# Interface variants of a minibinder against a DUF721 domain-containing protein

The starting design was a 64-residue, three-helix minibinder modelled against a DUF721 domain-containing protein from the Patescibacteria group.

Target sequence, possibly a single domain of the protein: MIEIKDLLLNFRNILLTEDLKKDLIIKIIFSIAGIQLKREDVKIQNGVLYLSTKPIYKNEIFIKQKEILSNLKQELGKKSPIEIR

Starting binder sequence: HNEDVREMRKILRIFRILFSLDTPEAIEVDSIMKAILEALENGTFTEEHEAAAQKAPRILEAMQ

Predicted complex (target, then binder):
């Protein structure tokens, strides 16, 4: 017998591996800022999202960072980055 | 009950953000997740849903 809570946790664990979490972040940033990043451009450490991309792209992302972080929190919950650098 | 529905909706949304429905595997996982969500919404989760529910994570793991 399977508990629904355990099923849902299993889905989350599979979908939110390090690489897929980066992919989700990349897709949300594209949706909001229109800037296409790659996995290599993204690092997540200690609740901070680090972006290695051109300054003009970082500036556009920073302008929209409240919306981006809000959408990330909605999808990732507790594991969402709280800051973009 | 309502928490489980909300979490399952989030899971399906994340899956659809991450994966295009252009392979038999992706289409099957999407179908199973939709069926689980509907069963949770209607309170009709059965043994048949349990079997499908156990299958979907395995398919998803293999897709990566």
């Amino acid at each position: 017998m399977i508990e629904i809570k355990d099923l849902l946790l299993n889905f989350r664990n599979i979908l939110l591996t390090e690489d897929l979490k980066k992919d989700l972040i990349i897709k949300i940033i594209f949706s909001i800022a229109g800037i296409q990043l790659k996995r290599e451009d993204v690092k997540i450490q200690n609740g901070v999202l680090y972006l290695s991309t051109k300054p003009i792209y970082k500036n556009e992302i920073f302008i929209k960072q409240k919306e981006i972080l809000s959408n990330l929190k909605q999808e990732l919950g507790k594991k969402s980055p709280i800051e973009i650098r | 009950h309502n928490e489980d529905v909300r979490e399952m909706r989030k899971i399906l949304r994340i899956f659809r953000i991450l994966f295009s429905l252009d392979t038999p595997e992706a289409i099957e996982v999407d179908s199973i997740m939709k069926a689980i969500l509907e069963a949770l919404e209607n309170g009709t989760f059965t043994e048949e849903h349990e079997a499908a529910a156990q299958k979907a994570p395995r398919i998803l793991e293999a897709m990566q």

All structures were predicted, and every binding outcome was computed from them rather than measured.

Binder helix 1 laid Met8, Ile11, Ile14, Phe15, Ile17 and Leu18 along a hydrophobic surface that included target Leu8, Phe11, Leu15 and Leu24. Alongside, binder Glu7 formed a salt bridge with target Arg12, which also lay near binder Lys10, and binder Arg13 paired with target Glu75. Helix 2 and the following loop met target Ile4, Leu7 and Phe11, while helix 3 ran from the target's N-terminus to its Ile14.

Each variant was made from and compared with the working design, the best design up to that point. Below, residues belong to the binder unless marked as the target's.

## The surface around target Phe11 and Arg12

Variant 1 carried Leu40Phe/Ala56Met, and the modelled interface deteriorated sharply. The larger side chains kept their predecessors' partners, target Ile4 for position 40 and target Phe11 for position 56. However, Met8 and Ile36 both lost contact with target Phe11, and Ile36 also left target Leu7. The added bulk may have wedged the surfaces apart, although the two mutations were not tested separately.

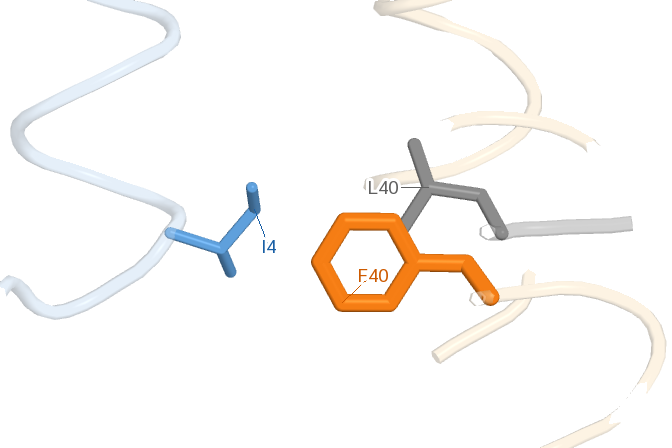
Leu40Phe beside target Ile4, with the old side chain in gray, the new one in orange and the target in blue. Dashes in these pictures mark polar contacts in a single prediction; the text counts only contacts that most of the models share.

Variant 2, Lys10Ser/Ala53Gly/Glu61Lys, was predicted to boost binding. Lys10 had held a positive charge near target Arg12, whereas Ser10 formed a hydrogen bond with it. Gly53 only grazed target Leu7, against which alanine had rested, and Lys61 kept the contact with target Ile14. Elsewhere, Pro57 reached target Ile14 and Ile36 lost target Leu7. Relief of charge repulsion is a plausible explanation, though no mutation was isolated. All three were carried into the working design.

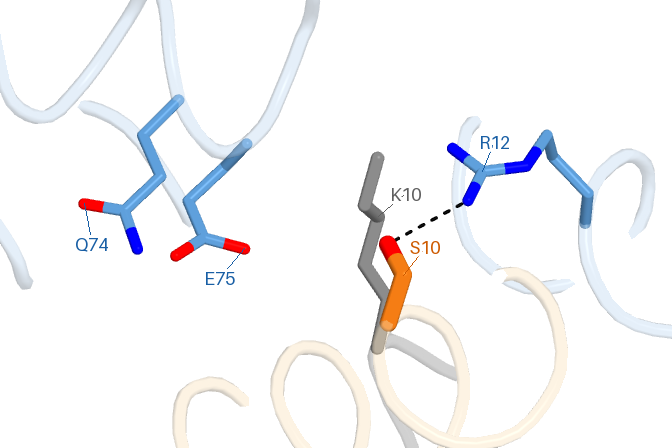
Lys10Ser with target Arg12, Gln74 and Glu75.

With Ile11Trp/Phe15Ile, variant 3 was expected to be a much weaker binder. Ile11 had sat against target Leu8 and Phe11; the tryptophan left the leucine and spread across target Phe11, Arg12, Leu15 and Leu16. Ile15 still met target Leu15, but the Ser10 hydrogen bond disappeared, as did the contacts of Ile14 with target Leu15 and Leu18 with target Leu20. The large indole may have gained its reach at its neighbours' expense.

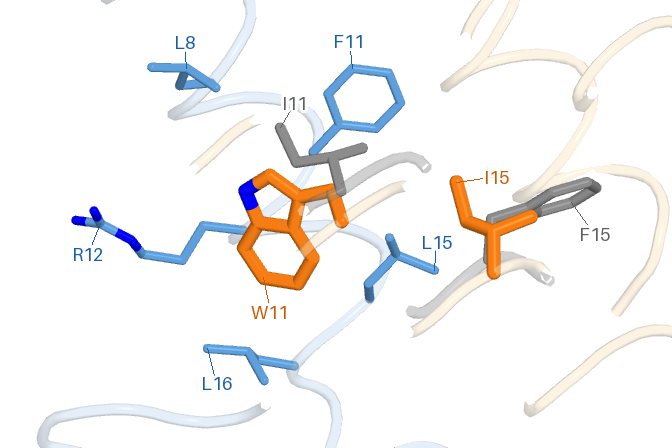
Ile11Trp/Phe15Ile among target Leu8, Phe11, Arg12, Leu15 and Leu16.

Variant 4 combined Ile11Trp/Gly53Trp/Gln54Trp and was predicted to diminish binding greatly. Trp53 engaged target Ile2, Leu7, Asn10 and Phe11, far more than glycine had, while Trp54 gave up the glutamine's contact with target Ile2. Trp11 behaved as in variant 3. Ile14 again lost target Leu15, and target Arg12 lost its bonds to both Glu7 and Ser10. The recurring losses suggested that tryptophan fitted poorly at position 11, however much of the target it touched.

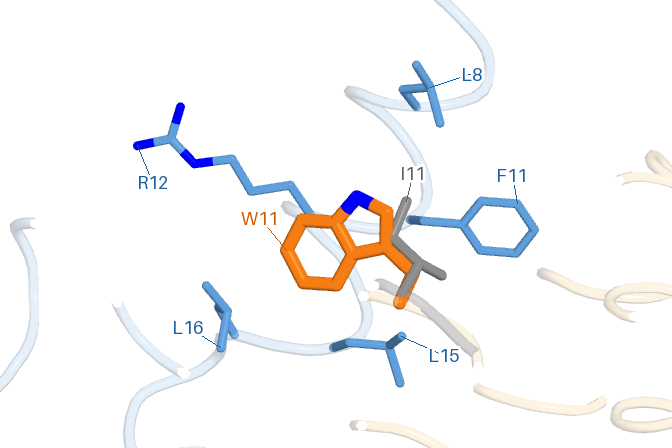
Ile11Trp with target Leu8, Phe11, Arg12, Leu15 and Leu16.

In variant 5, Ile36Thr/Gln54Glu/Met63Leu, the modelled interface deteriorated. Ile36 had helped cover target Phe11, but the smaller, more polar threonine merely brushed target Leu7. Glu54 remained against target Ile2, position 63 had no stable partner before or after, and Lys61 lost target Ile14. Thinner hydrophobic cover over the target's aromatic ring may have contributed.

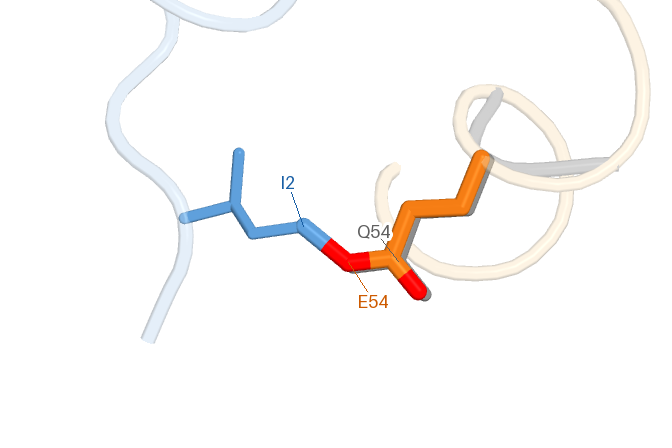
Gln54Glu next to target Ile2.

## The end of helix 1 and target Leu24

Variant 6 introduced Ile17Gln/Phe19Tyr/Glu47Trp and was expected to bind far more weakly. In the working design, Ile17 lay against target Leu24 and Lys27, while Phe19 and Glu47 had only glancing contacts. The variant could not be placed reliably on the target, so its contacts offered no explanation. Loss of a hydrophobic side chain at position 17 was one possible cause.

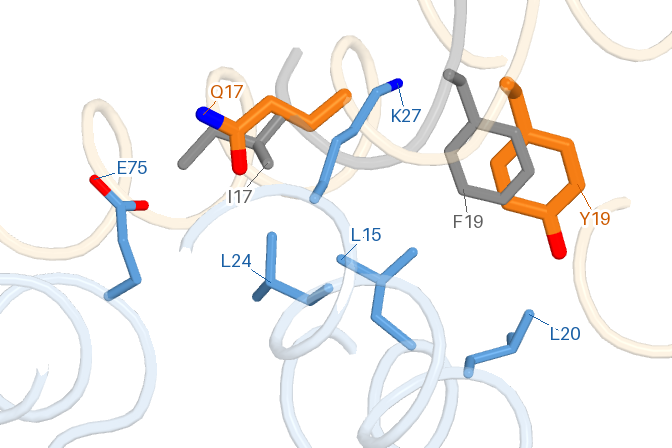
Ile17Gln/Phe19Tyr with target Leu15, Leu20, Leu24, Lys27 and Glu75.

The mutations of variant 7, Ile14Gln/Ile17Gln, were predicted to diminish binding severely. Gln14 stayed against target Leu15 and added hydrogen bonds to target Arg12 and Asp19. Gln17 left target Leu24 and Lys27 and made a backbone hydrogen bond with target Lys43. Leu18 changed partners, and the salt bridge from Arg13 to target Glu75 broke. With two nonpolar side chains made polar, the helix appeared to settle in a different pose, for which the new hydrogen bonds did not compensate.

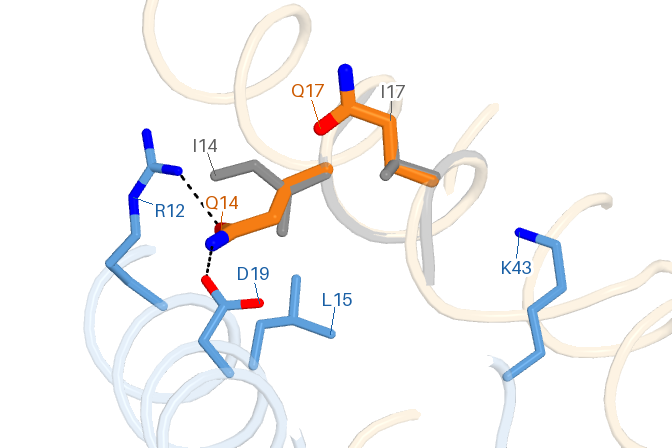
Ile14Gln/Ile17Gln with target Arg12, Leu15, Asp19 and Lys43, the old binder superimposed on the new pose.

## The central patch and its borders

Variant 8 contained Ser10Ala/Phe45Val/Glu50Asp and was expected to be a weaker binder. Lacking a hydroxyl, Ala10 could not keep the hydrogen bond to target Arg12. The shorter Asp50 still touched target Ile2 but no longer bonded to its backbone. Val45 retained target Ile4 and added target Ile2. Either missing hydrogen bond, or the removal of the aromatic ring, could have mattered.

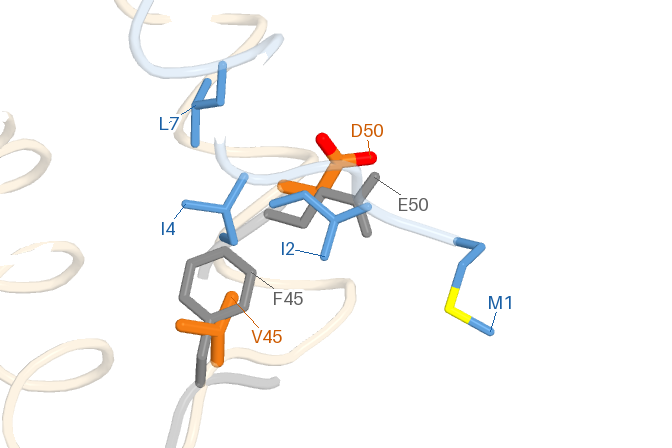
Phe45Val/Glu50Asp near target Met1, Ile2, Ile4 and Leu7.

Ser10Tyr/Arg13Asn/Pro57Trp made up variant 9, whose modelled interface deteriorated. Tyr10 bonded to the backbone of target Glu75 instead of to target Arg12, and Asn13 replaced the salt bridge to that glutamate with a hydrogen bond. Trp57 kept the proline's partners and added a hydrogen bond to the backbone of target Asn10, while Ile36 lost target Phe11. The new bonds were apparently worth less than the interactions given up.

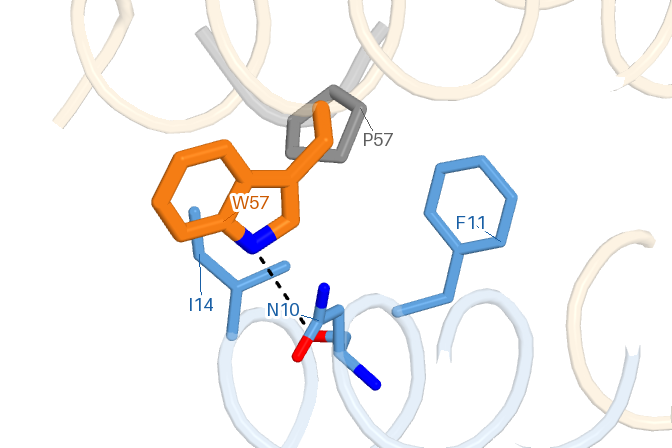
Pro57Trp against target Asn10, Phe11 and Ile14.

Variant 10, Ile36Met/Glu47Val, left predicted binding essentially unchanged. Met36 reached target Leu7 as well as target Phe11, but Met8 lost its contact with that ring, and Asp4 moved from target Leu8 to target Ile4. Val47 shed only a marginal contact with target Met1. Gains and losses may have cancelled, and neither mutation was retained.

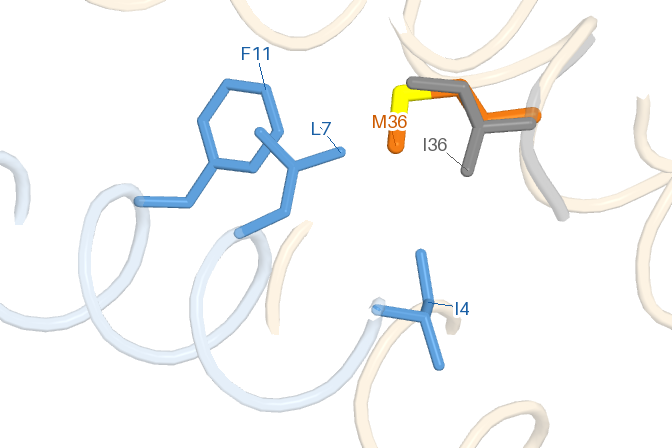
Ile36Met with target Ile4, Leu7 and Phe11.

For variant 11, Glu7Gln/Ile17Val, the prediction was much weaker binding. Neutral Gln7 lost the salt bridge to target Arg12 and most of the contact with target Leu8. The Ser10 hydrogen bond to the same arginine also vanished. Val17 kept target Leu24 and Lys27, so the contacts pointed toward the missing charge, although a cost from the smaller valine could not be excluded.

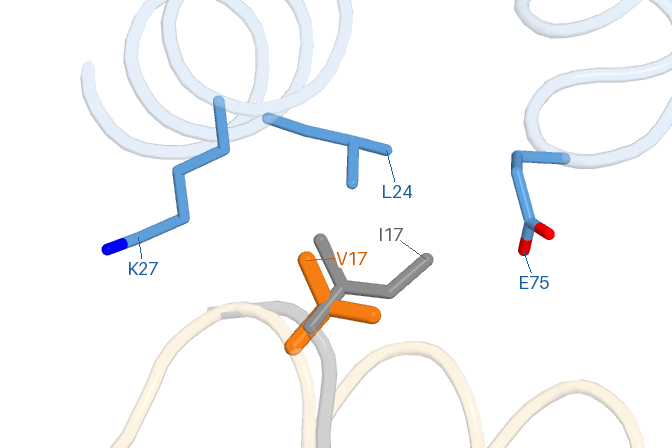
Ile17Val beside target Leu24, Lys27 and Glu75.

Variant 12 placed Lys61Phe/Gln64Trp at the binder's C-terminal end, and the modelled interface deteriorated markedly. Lys61 had leaned on target Ile14, whereas Phe61 found no lasting partner. Trp64 kept the glutamine's contact with target Leu20 and added target Thr17. These modest changes did not readily explain the size of the decline.

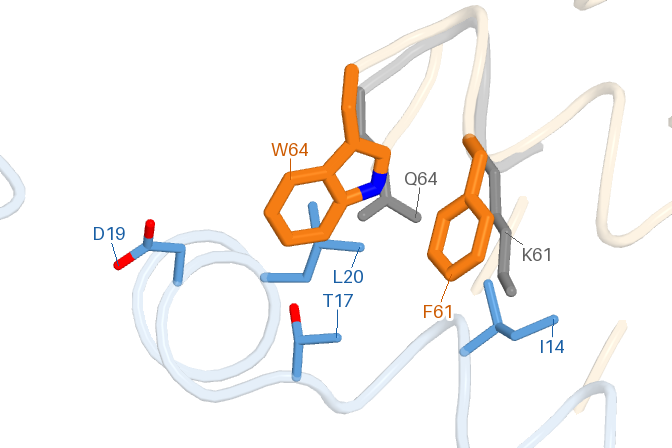
Lys61Phe/Gln64Trp with target Ile14, Thr17, Asp19 and Leu20.

## The target's N-terminal segment and the face of helix 1

Variant 13 carried Ile27Gln/Glu50Met and was expected to be a stronger binder. Glu50 had touched target Ile2 and hydrogen-bonded to its backbone. Met50 gave up that bond but lay across target Ile2, Glu3 and Leu7, suggesting that a long, flexible, nonpolar side chain suited this partly hydrophobic corner. Position 27 had no persistent contact in either form, though an indirect contribution remained possible. Both mutations entered the working design.

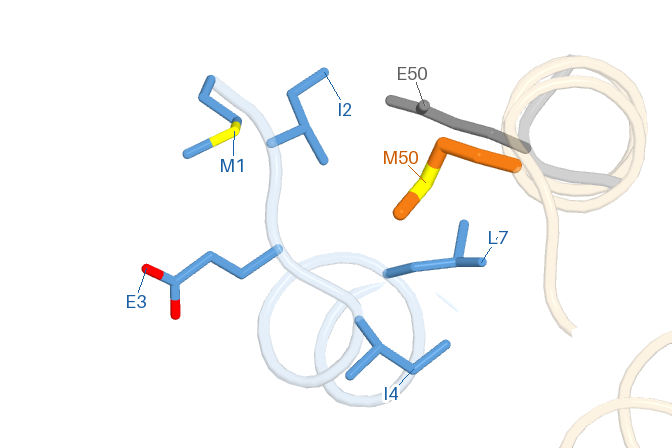
Glu50Met among target Met1, Ile2, Glu3, Ile4 and Leu7.

In variant 14, Arg13Glu/Leu18Phe was predicted to diminish binding greatly. The charge reversal replaced the salt bridge to target Glu75 with two neighbouring carboxylates, and a salt bridge between Glu3 and target Lys5 was also lost. Phe18 met target Leu20, Asp23 and Leu24, as leucine had. Repulsion was the more evident explanation, but the larger ring was not tested alone.

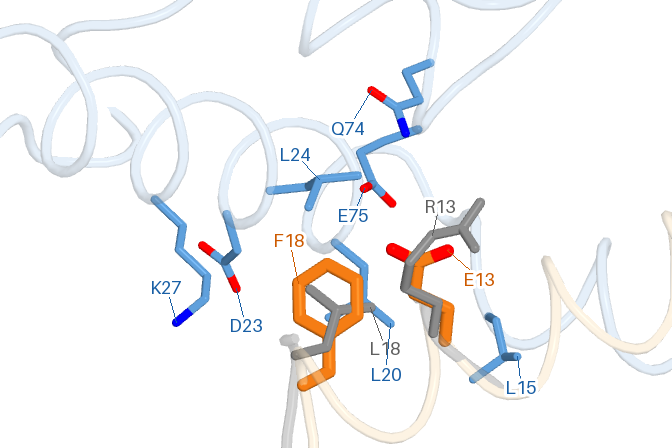
Arg13Glu/Leu18Phe with target residues including Leu20, Asp23, Leu24 and Glu75.

With Glu7Asp/Ile11Gln in variant 15, the modelled interface deteriorated. Asp7 preserved both the contact with target Leu8 and the salt bridge to target Arg12. Gln11 exchanged nonpolar contact with target Leu8 for hydrogen bonding to the target backbone, and touched target Phe11, Arg12 and Leu15. Meanwhile, Met8 lost target Phe11 and Ile14 lost target Leu16. An amide was probably a poorer match than isoleucine for these hydrophobic surroundings.

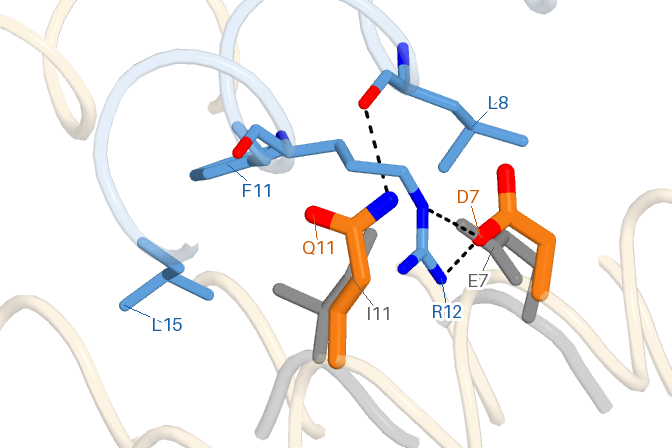
Glu7Asp/Ile11Gln with target Leu8, Phe11, Arg12 and Leu15.

Variant 16, Glu7Asp/Leu40Ala/Gln54Tyr, was expected to bind more weakly. Asp7 again kept the glutamate's partners, and Tyr54 made fuller contact with target Ile2. Ala40, however, scarcely reached target Ile4, which leucine had covered, and Glu3 lost its salt bridge to target Lys5. Truncation at position 40 was a plausible cause, but since both Asp7 variants declined, the shorter acid may also have carried a cost.

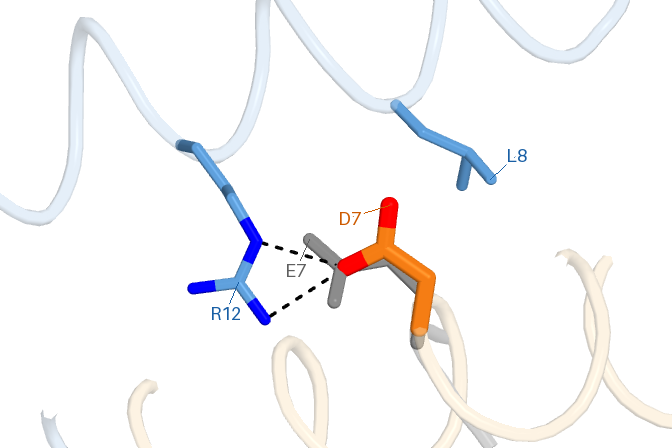
Glu7Asp beside target Leu8 and Arg12.

Variant 17 introduced His1Ser/Leu12His, and the modelled interface improved. Ser1 just skimmed target Lys5, where histidine had made no stable contact, and position 12 had no consistent target partner as either leucine or histidine. The contacts did not explain the gain. Both mutations were kept in the working design.

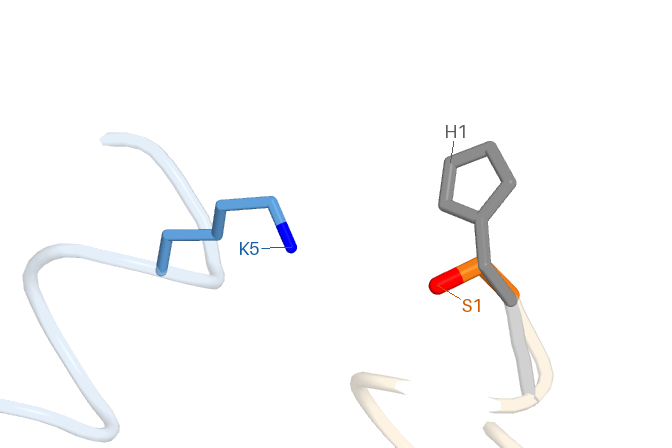
His1Ser near target Lys5.

Phe15Ile/Ile17Val/Leu60Pro, in variant 18, was predicted to diminish binding drastically. Phe15 had contacted target Leu15; Ile17 had met target Leu24, Lys27 and Glu75; and Leu60 had covered target Phe11, Ile14 and Leu15. No dependable binding arrangement emerged for comparison. Proline may have disrupted helix 3, but each of the other mutations had also appeared in an earlier variant with a large predicted loss.

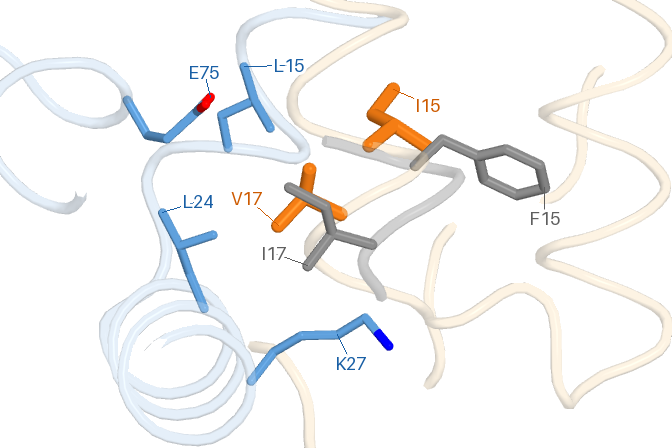
Phe15Ile/Ile17Val with target Leu15, Leu24, Lys27 and Glu75.

## The interface as a whole

The best design overall was variant 17, which differed from the start by His1Ser/Lys10Ser/Leu12His/Ile27Gln/Glu50Met/Ala53Gly/Glu61Lys. Its interface was modelled with confidence, and it was expected to be a far stronger binder than the starting design.

Final binder sequence: SNEDVREMRSIHRIFRILFSLDTPEAQEVDSIMKAILEALENGTFTEEHMAAGQKAPRILKAMQ

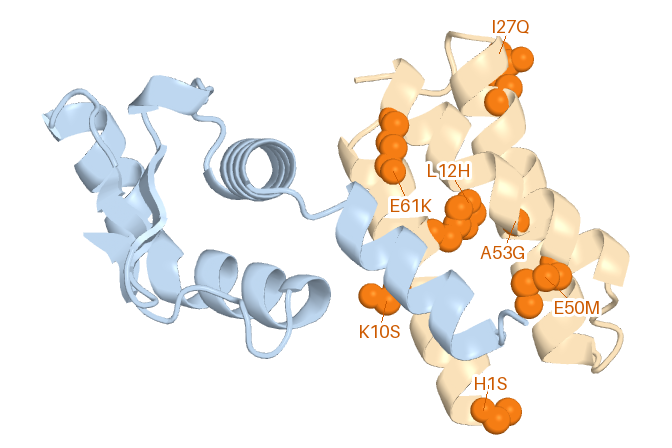
The final complex, with the target in pale blue, the binder in pale orange and the side chains that differ from the start as orange spheres.

Because mutations were always made in groups, preferences at single positions remain inferences. The predictions favored a closely fitted hydrophobic face, with Met8, Ile11, Met33, Ile36, Ala56, Pro57 and Leu60 surrounding target Phe11. Ile14, Phe15, Ile17 and Leu18 extended that face over target Leu15, Leu20 and Leu24. At the other end, Leu40 and Phe45 covered target Ile4, and a flexible methionine at position 50 spanned target Ile2 and Leu7.

Along the polar edge, the predictions favored matched charges: acids at positions 3 and 4 for target Lys5, glutamate at 7 and a small hydrogen-bonding serine at 10 for target Arg12, and arginine at 13 for target Glu75. They disfavored variants that put like charges together, placed polar residues at 11, 14, 17 or 36, shortened 17 or 40, or introduced proline at 60. Extra aromatic bulk, notably tryptophan at 11, accompanied weaker predicted binding even where it reached more of the target.